Designing a minibinder for the UPF0235 protein FJW79_00780

The target is the UPF0235 protein FJW79_00780 from Actinomycetota, with this sequence: MAGMALPPEVVAPHPDGVVVTVWVVPGASRDEVVGRHGGALRVRVTAPADGGRANRAAAALVARALGGEGGTVISGRASRRKRVVVAGVSAAAAAMRLQSVIGDG

The starting minibinder is: SIKSAREAARIVREVLPKEIREKIESGSKESLEELADSLFNFAQEVLKFSKEISRAFWRFASTLAEGAENGASAERLLRKMRIFLAELKRLEQ

Predicted starting complex, target first:
Amino acid sequence: MAGMALPPEVVAPHPDGVVVTVWVVPGASRDEVVGRHGGALRVRVTAPADGGRANRAAAALVARALGGEGGTVISGRASRRKRVVVAGVSAAAAAMRLQSVIGDG
Amino acid sequence: SIKSAREAARIVREVLPKEIREKIESGSKESLEELADSLFNFAQEVLKFSKEISRAFWRFASTLAEGAENGASAERLLRKMRIFLAELKRLEQ
Repeated sequence: MAGMALPPEVVAPHPDGVVVTVWVVPGASRDEVVGRHGGALRVRVTAPADGGRANRAAAALVARALGGEGGTVISGRASRRKRVVVAGVSAAAAAMRLQSVIGDG
Repeated sequence: SIKSAREAARIVREVLPKEIREKIESGSKESLEELADSLFNFAQEVLKFSKEISRAFWRFASTLAEGAENGASAERLLRKMRIFLAELKRLEQ
């Protein structure tokens, strides 16, 4: 198998769309995709850090940023580092969209 | 290297169950996270061959990652492992 492309552990294929590794900062002044944080996409959400609200906000923000149909946190619900499945977008499209949104390679 | 979803399923079902069981029984958050990450990698590798098998890997890996976070018992995780392995055997067809 050709090796995985070097950059992204951030975005990977998933049977239901893509999976994105995110680092979530709750209680921020606005919802925004900030950039990379190690092997994750750093996002800020206004929702507080009460498990469910920040998770739903982060998933929705990531789905919108990637042009997907919806997002679901599938791991890391009680930690800042989470995996989010975004439906309705291919890994290639998501990666290009992400570069456009944050402008780094 | 893995050449098909069937090969990946067979490797996990036939070669790795002892190793998977040992990591679950260790009870260590770090061991469970390593196992989950390995299974996420397998799920990505097999996706091009079978969505159904890839989804089975994703579900079990997610269960392990959540279990690590929430302190799930080894007994509960081993039960999920047995279900996962049975599902792989059914899908290996």

All structures here, and all verdicts on whether binding rises, falls or holds, are computed rather than measured.

Would Lys48→Trp with Arg55→Leu be a step backward for this binder? Yes, predicted binding falls far below that of the starting design, our first reference. The binder's Lys48, in helix 2, has no lasting target contact, but Arg55 in helix 3 rests on the target's Pro15 and forms a salt bridge with Asp16. Leucine cannot pair with that charge, which may help explain why the mutant finds no reliable binding position.

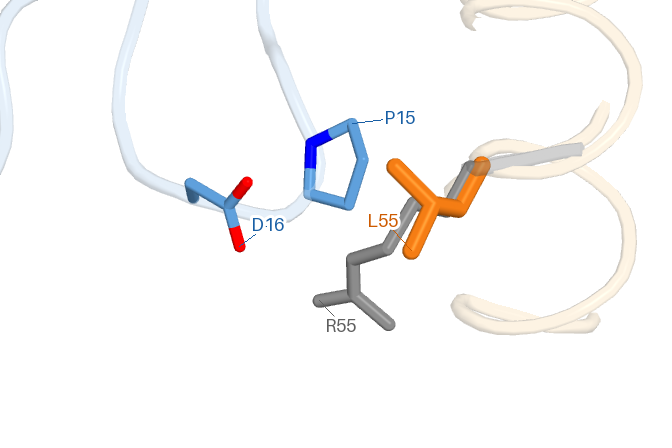
Arg55→Leu overlaid on the reference pose by target Pro15 and Asp16, with old side chains gray, new ones orange and target residues blue. Here and below, any dashes link polar atoms that lie close in one sampled model; only those that persist from model to model count as bonds in the text.

Does Trp58→Gln with Ser62→Trp make the binder bind better? No, it is predicted to bind far worse, and its placement becomes uncertain. Trp58, in helix 3, covers the target's His14, Pro15, Val19 and Ile74, a largely nonpolar patch that polar glutamine probably suits poorly. A turn along the helix, Ser62 just grazes Ile74, and tryptophan may not fit there.

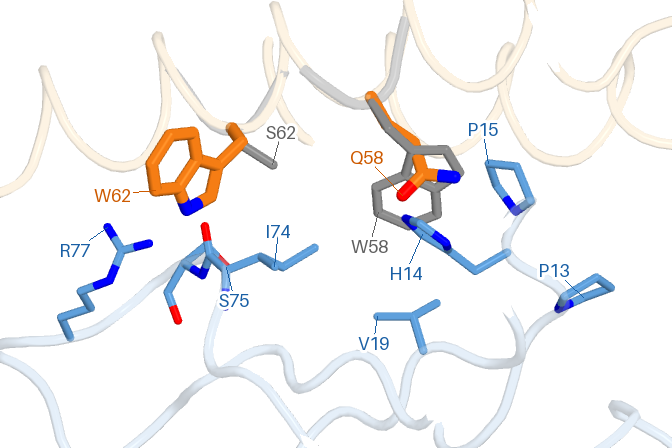
Trp58→Gln and Ser62→Trp overlaid on the reference pose near target His14, Pro15, Val19 and Ile74.

Suppose a colleague thinks Lys48→Met with Lys51→Leu binds more poorly than the reference. Do you agree? The prediction sides with the colleague. Lys51, in helix 3, lies against the target's Pro15, while Lys48 has no regular partner. Leucine looks reasonable beside a proline ring, yet no dependable complex emerges, and the contacts do not say why.

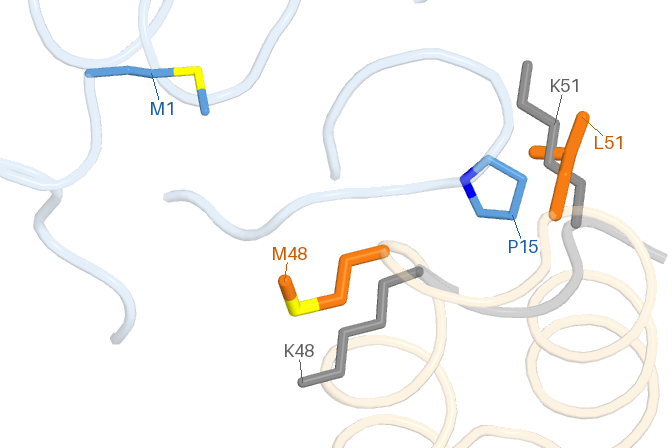
Lys51→Leu and Lys48→Met, with target Met1 and Pro15.

Is binding preserved, improved or reduced following Lys48→Phe and Ser54→Ala? Greatly reduced, the model says, with no settled pose. Ser54 in helix 3 only brushes the target's Pro15, so little direct contact is at stake. Every mutant that makes Lys48 hydrophobic has fared badly, but each carries a second mutation, so this remains a suspicion.

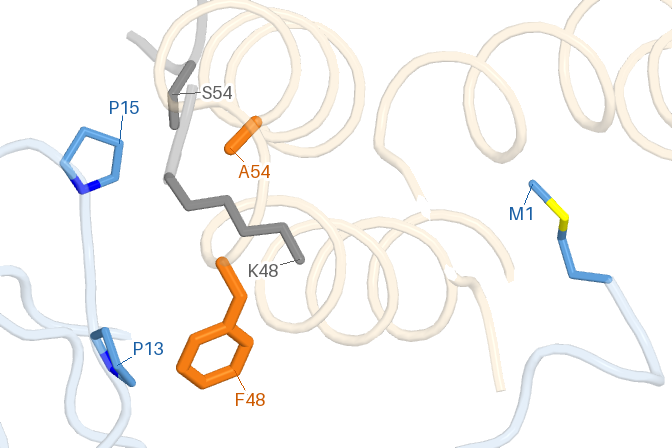
Ser54→Ala and Lys48→Phe, with target Met1, Pro13 and Pro15.

Would Glu45→Gln with Arg55→Ala set the binder back? Yes, predicted binding drops sharply and the pose is unresolved. Glu45 in helix 2 makes no persistent target contact. The likelier cause is alanine at 55, which has neither arginine's reach across the target's Pro15 nor its charge for Asp16.

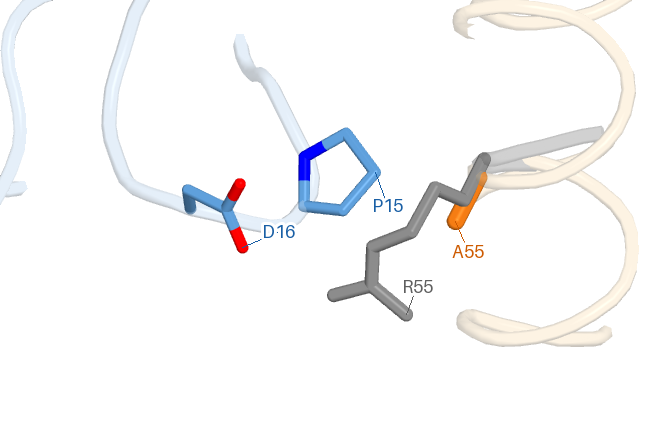
Arg55→Ala, with target Pro15 and Asp16.

Do Glu45→Pro, Leu47→Phe, Arg55→Gln and Glu66→Gly together strengthen binding? No, it is computed to be far weaker, with no trustworthy pose. Leu47 in helix 2 fits against the target's Pro13, His14 and Pro15, where phenylalanine may be too bulky. Arg55 and Glu66 give up the charges that pair with the target's Asp16 and Arg77. Proline and glycine also tend to destabilize helices, so there are several suspects.

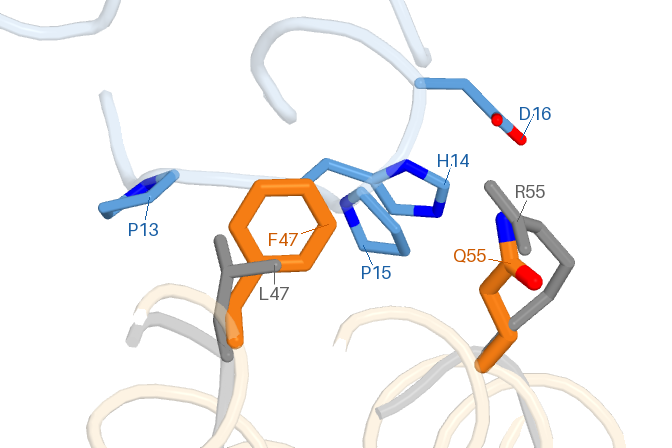
Leu47→Phe and Arg55→Gln overlaid on the reference pose by target Pro13, His14, Pro15 and Asp16.

Our colleague expects Trp58→Phe with Glu66→Val to bind more poorly. Is that so? No, it is predicted to bind far more strongly, and it becomes the reference. Phe58 keeps the target's His14, Pro15 and Val19 but lets go of Ile74. Val66, in helix 3, still leans on Arg77, without the salt bridge.

Elsewhere, the binder's Phe40 gains packing on Ile74 and Ser75, and its Ser62 gains a hydrogen bond to the Ile74 backbone, while its Glu69 loses touch with the target's Ala78 and Ser79. Perhaps the smaller ring lets the helices settle closer to this strand, though the two mutations' effects cannot be separated.

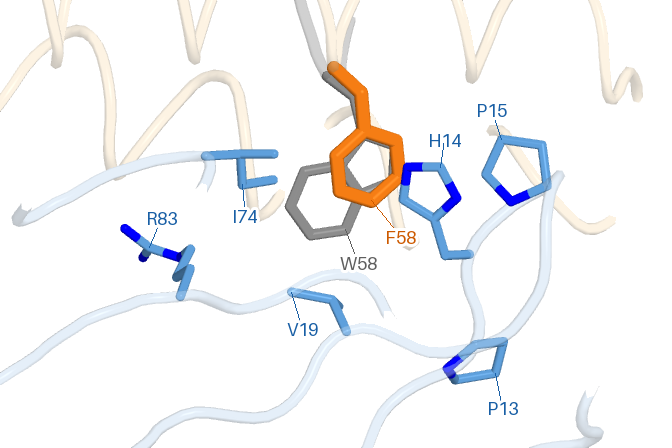
Trp58→Phe, with target His14, Pro15, Val19 and Ile74.

What follows Asp37→Met, Leu47→Lys, Phe58→Leu and Ser62→Asp: preserved, improved or reduced binding? Much reduced in the prediction, which cannot place the binder with confidence. Asp37 in helix 2 forms a salt bridge with the target's Arg83, which methionine cannot do. The other mutations put a charge against Pro13 and Pro15, remove the aromatic ring over Val19, and replace the serine bonded to Ile74. Any could be costly.

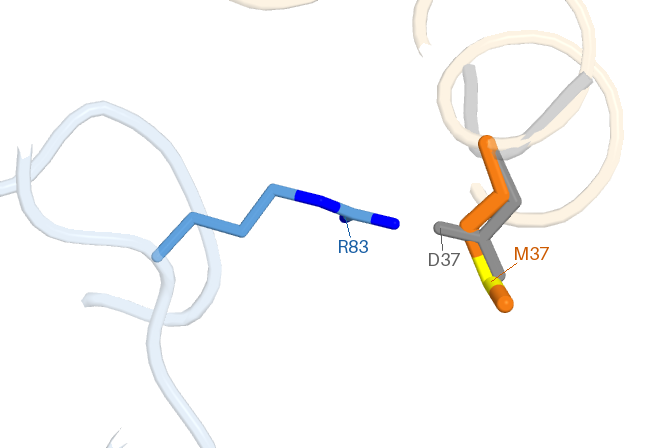
Asp37→Met overlaid on the reference pose by target Arg83.

Would Glu69→Asp with Arg79→Glu be a step backward? No, a predicted step forward, and this mutant is the new reference. Glu69, in helix 3, packs against the target's Gly76 and Arg77 and hydrogen-bonds to their backbone. Asp69 keeps the bond to Arg77 and packs against Ala78 instead, so the shorter acid may suit this loop. Position 79, in helix 4, has no stable target contact either way, though reversing its charge could help indirectly near the target's arginines.

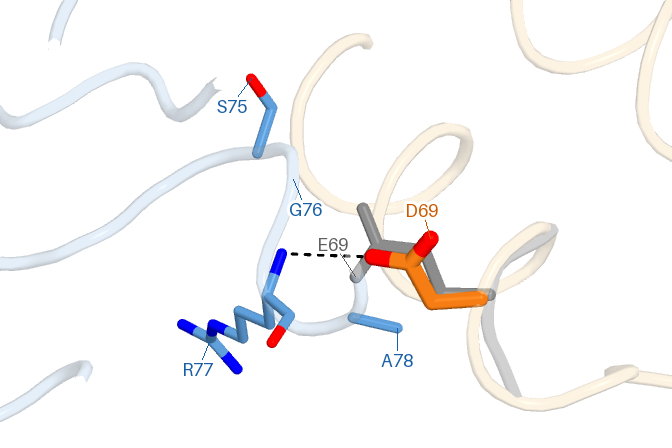
Glu69→Asp, with target Ser75, Gly76, Arg77 and Ala78.

Does Phe40→Tyr with Leu47→Phe give a better binder? No, predicted binding is far worse, and no clear pose survives. Phe40, in helix 2, sits against the target's Ile74, Ser75 and Arg83, where an added hydroxyl might lack room or a partner. Phenylalanine at 47, beside the target's Pro13 to Pro15, has now appeared in two poor mutants, though never alone.

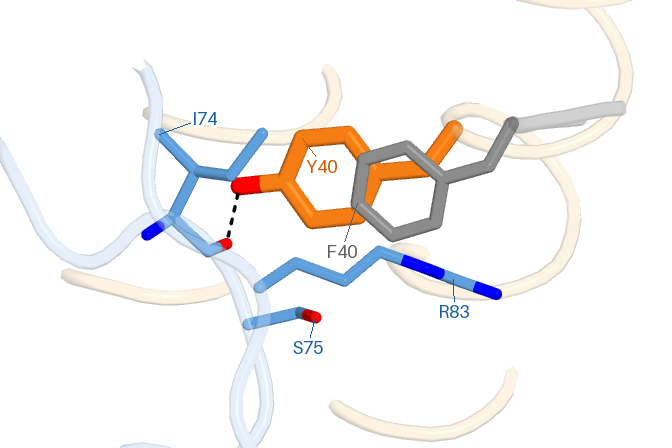
Phe40→Tyr, with target Ile74, Ser75 and Arg83.

The colleague suspects that Phe40→Trp, Phe58→Arg, Val66→Ser and Asp69→Glu together weaken binding. What is your opinion? The model agrees, by a wide margin, and offers no convincing complex. Tryptophan may crowd the target's Ile74 and Ser75, arginine brings a charge to the patch around Val19, and serine offers Arg77 less surface. Glu69 was tolerated earlier, so it probably does not explain so large a loss.

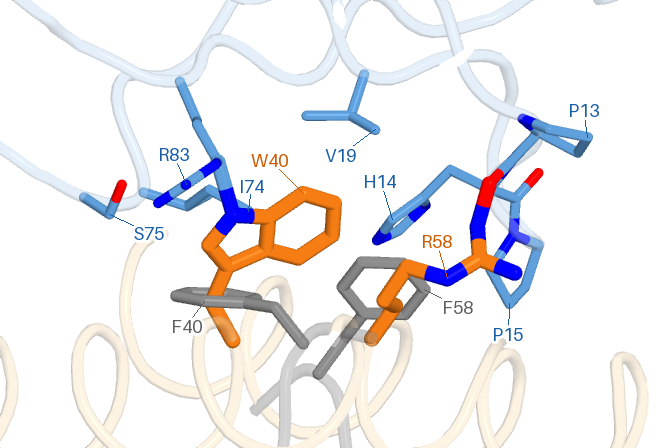
Phe40→Trp and Phe58→Arg, with target His14, Pro15, Val19, Ile74, Ser75 and Arg83.

Is binding preserved, improved or reduced by Leu47→Gly and Ser62→Val? Heavily reduced, by computation, with the pose in doubt. Glycine leaves no side chain to meet the target's Pro13, His14 and Pro15. Valine is branched and lacks the hydroxyl that presumably bonds Ser62 to the Ile74 backbone.

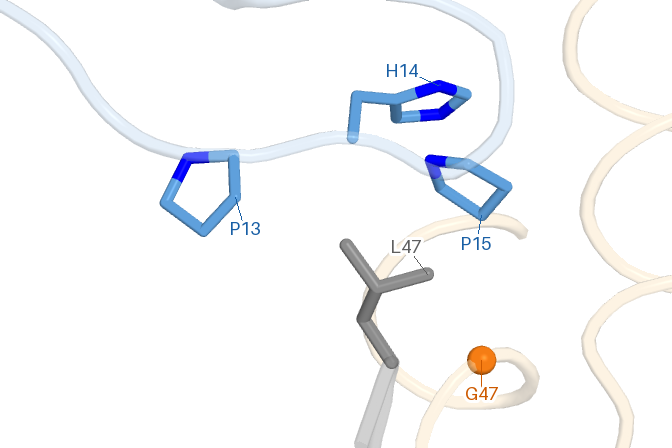
Leu47→Gly, with target Pro13, His14 and Pro15.

Would Gln44→Ile, Ile53→Phe, Ala65→Ser and Val66→Asp move the binder backward? No, forward: predicted binding improves, and all four pass into the new reference. In helix 2, Gln44 only skims the target's Ala12, Pro13 and Val19, whereas Ile44 packs on Ala12 and Pro13, a nonpolar match. In helix 3, Ser65 keeps alanine's contact with Ser75 and adds a hydrogen bond to the Gly76 backbone, and Asp66 restores a salt bridge to Arg77. Position 53 stays out of regular contact.

The binder's Phe58 also reaches Ile74, and its Asp69 adds a bond to the Ala78 backbone. The gain belongs to the set as a whole.

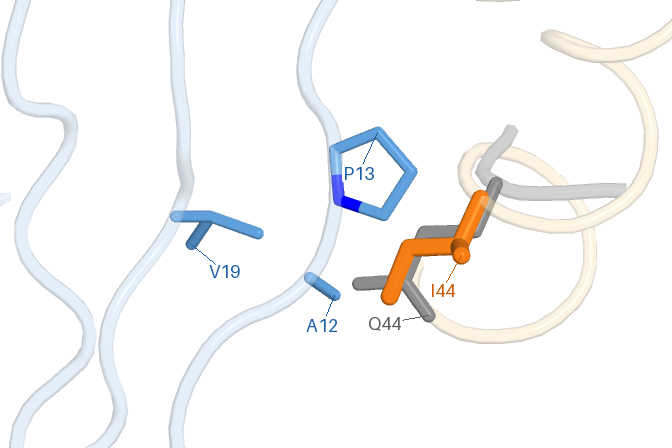
Gln44→Ile, with target Ala12, Pro13 and Val19.

Does Glu7→Asp with Leu39→Met raise binding? No, predicted binding stays about the same, and we keep the reference. These conservative swaps, in helices 1 and 2, hold no steady contact with the target before or after. The binder's Ser62 stops packing on Ile74, apparently at little cost.

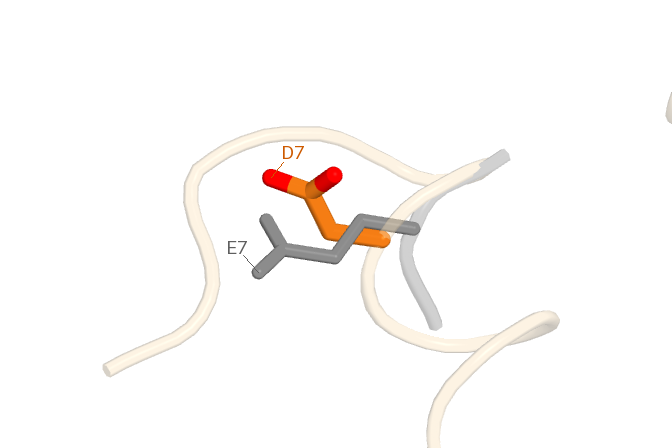
Glu7→Asp, with no target residue close enough to draw.

Is our colleague correct that Phe40→Asp, Lys51→Phe, Ser65→Tyr and Asp69→Lys bind the target more poorly? Yes, far more poorly in the model, which finds no firm placement. Aspartate removes the ring lying on the target's Ile74 and Ser75, while new rings may crowd Pro15 and Gly76. Lysine cannot accept backbone hydrogen bonds as an acid can, and it brings positive charge near Arg77.

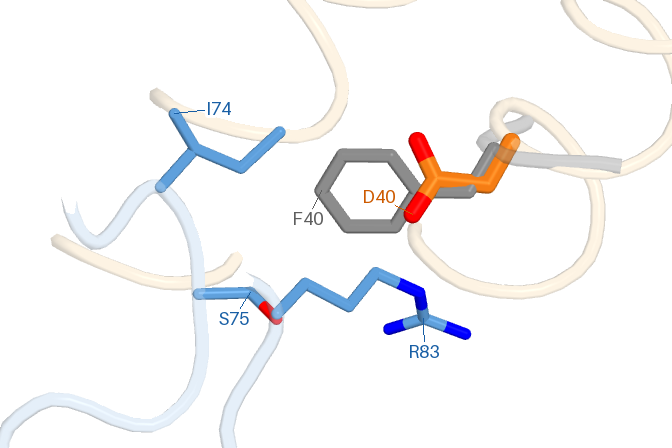
Phe40→Asp overlaid on the reference pose by target Ile74, Ser75 and Arg83.

And after Glu22→Arg with Gly27→Asn, is binding preserved, improved or reduced? Preserved, as predicted here, so the reference stands. Position 22 is in helix 1 and position 27 is in a loop. Neither engages the target consistently in either form, which probably explains why even a charge reversal matters little.

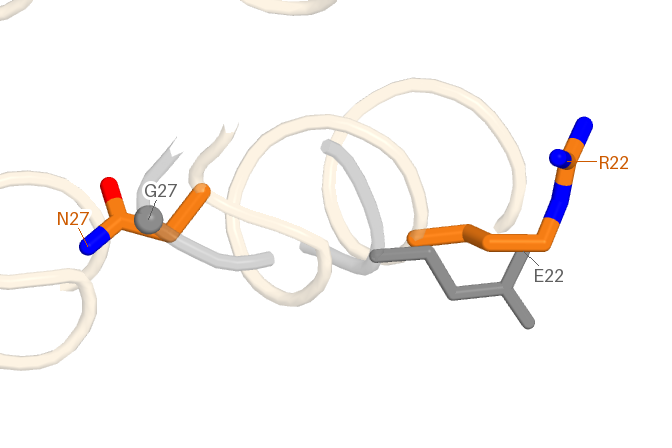
Glu22→Arg and Gly27→Asn, with no target residue close enough to draw.

The best design overall carries Gln44→Ile, Ile53→Phe, Trp58→Phe, Ala65→Ser, Glu66→Asp, Glu69→Asp and Arg79→Glu. It is predicted to bind far better than the start, with a confidently modelled interface: SIKSAREAARIVREVLPKEIREKIESGSKESLEELADSLFNFAIEVLKFSKEFSRAFFRFASTLSDGADNGASAERLLEKMRIFLAELKRLEQ

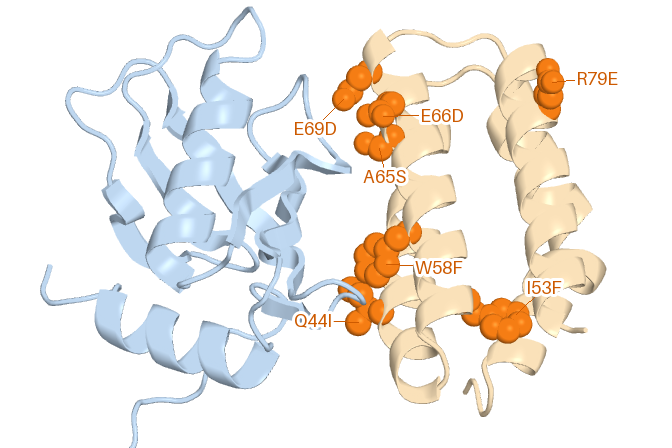
The final complex, with the target pale blue, the binder pale orange and side chains that differ from the start as orange spheres.

So what does this target want? The predictions favor a nonpolar center on binder helices 2 and 3: Ile44 and Leu47 along the target's Ala12 to Pro15, Phe58 over His14, Pro15, Val19 and Ile74, and Phe40 against Ile74, Ser75 and Arg83. Around it they favor Lys51 on Pro15 and complementary charges, with Arg55 facing Asp16, Asp37 facing Arg83 and Asp66 facing Arg77, although valine also serves at 66. Along the target's backbone from Ile74 to Ala78, they favor small hydrogen-bonding side chains: Ser62, Ser65 and Asp69.

The predictions argue against replacing Phe40, Leu47 or Ser62, dropping the aromatic ring at 58, neutralizing Arg55, making Lys48 or Lys51 hydrophobic, and putting bulk at 65 or positive charge at 69. Since every mutant combines mutations, each of these cautions is an inference.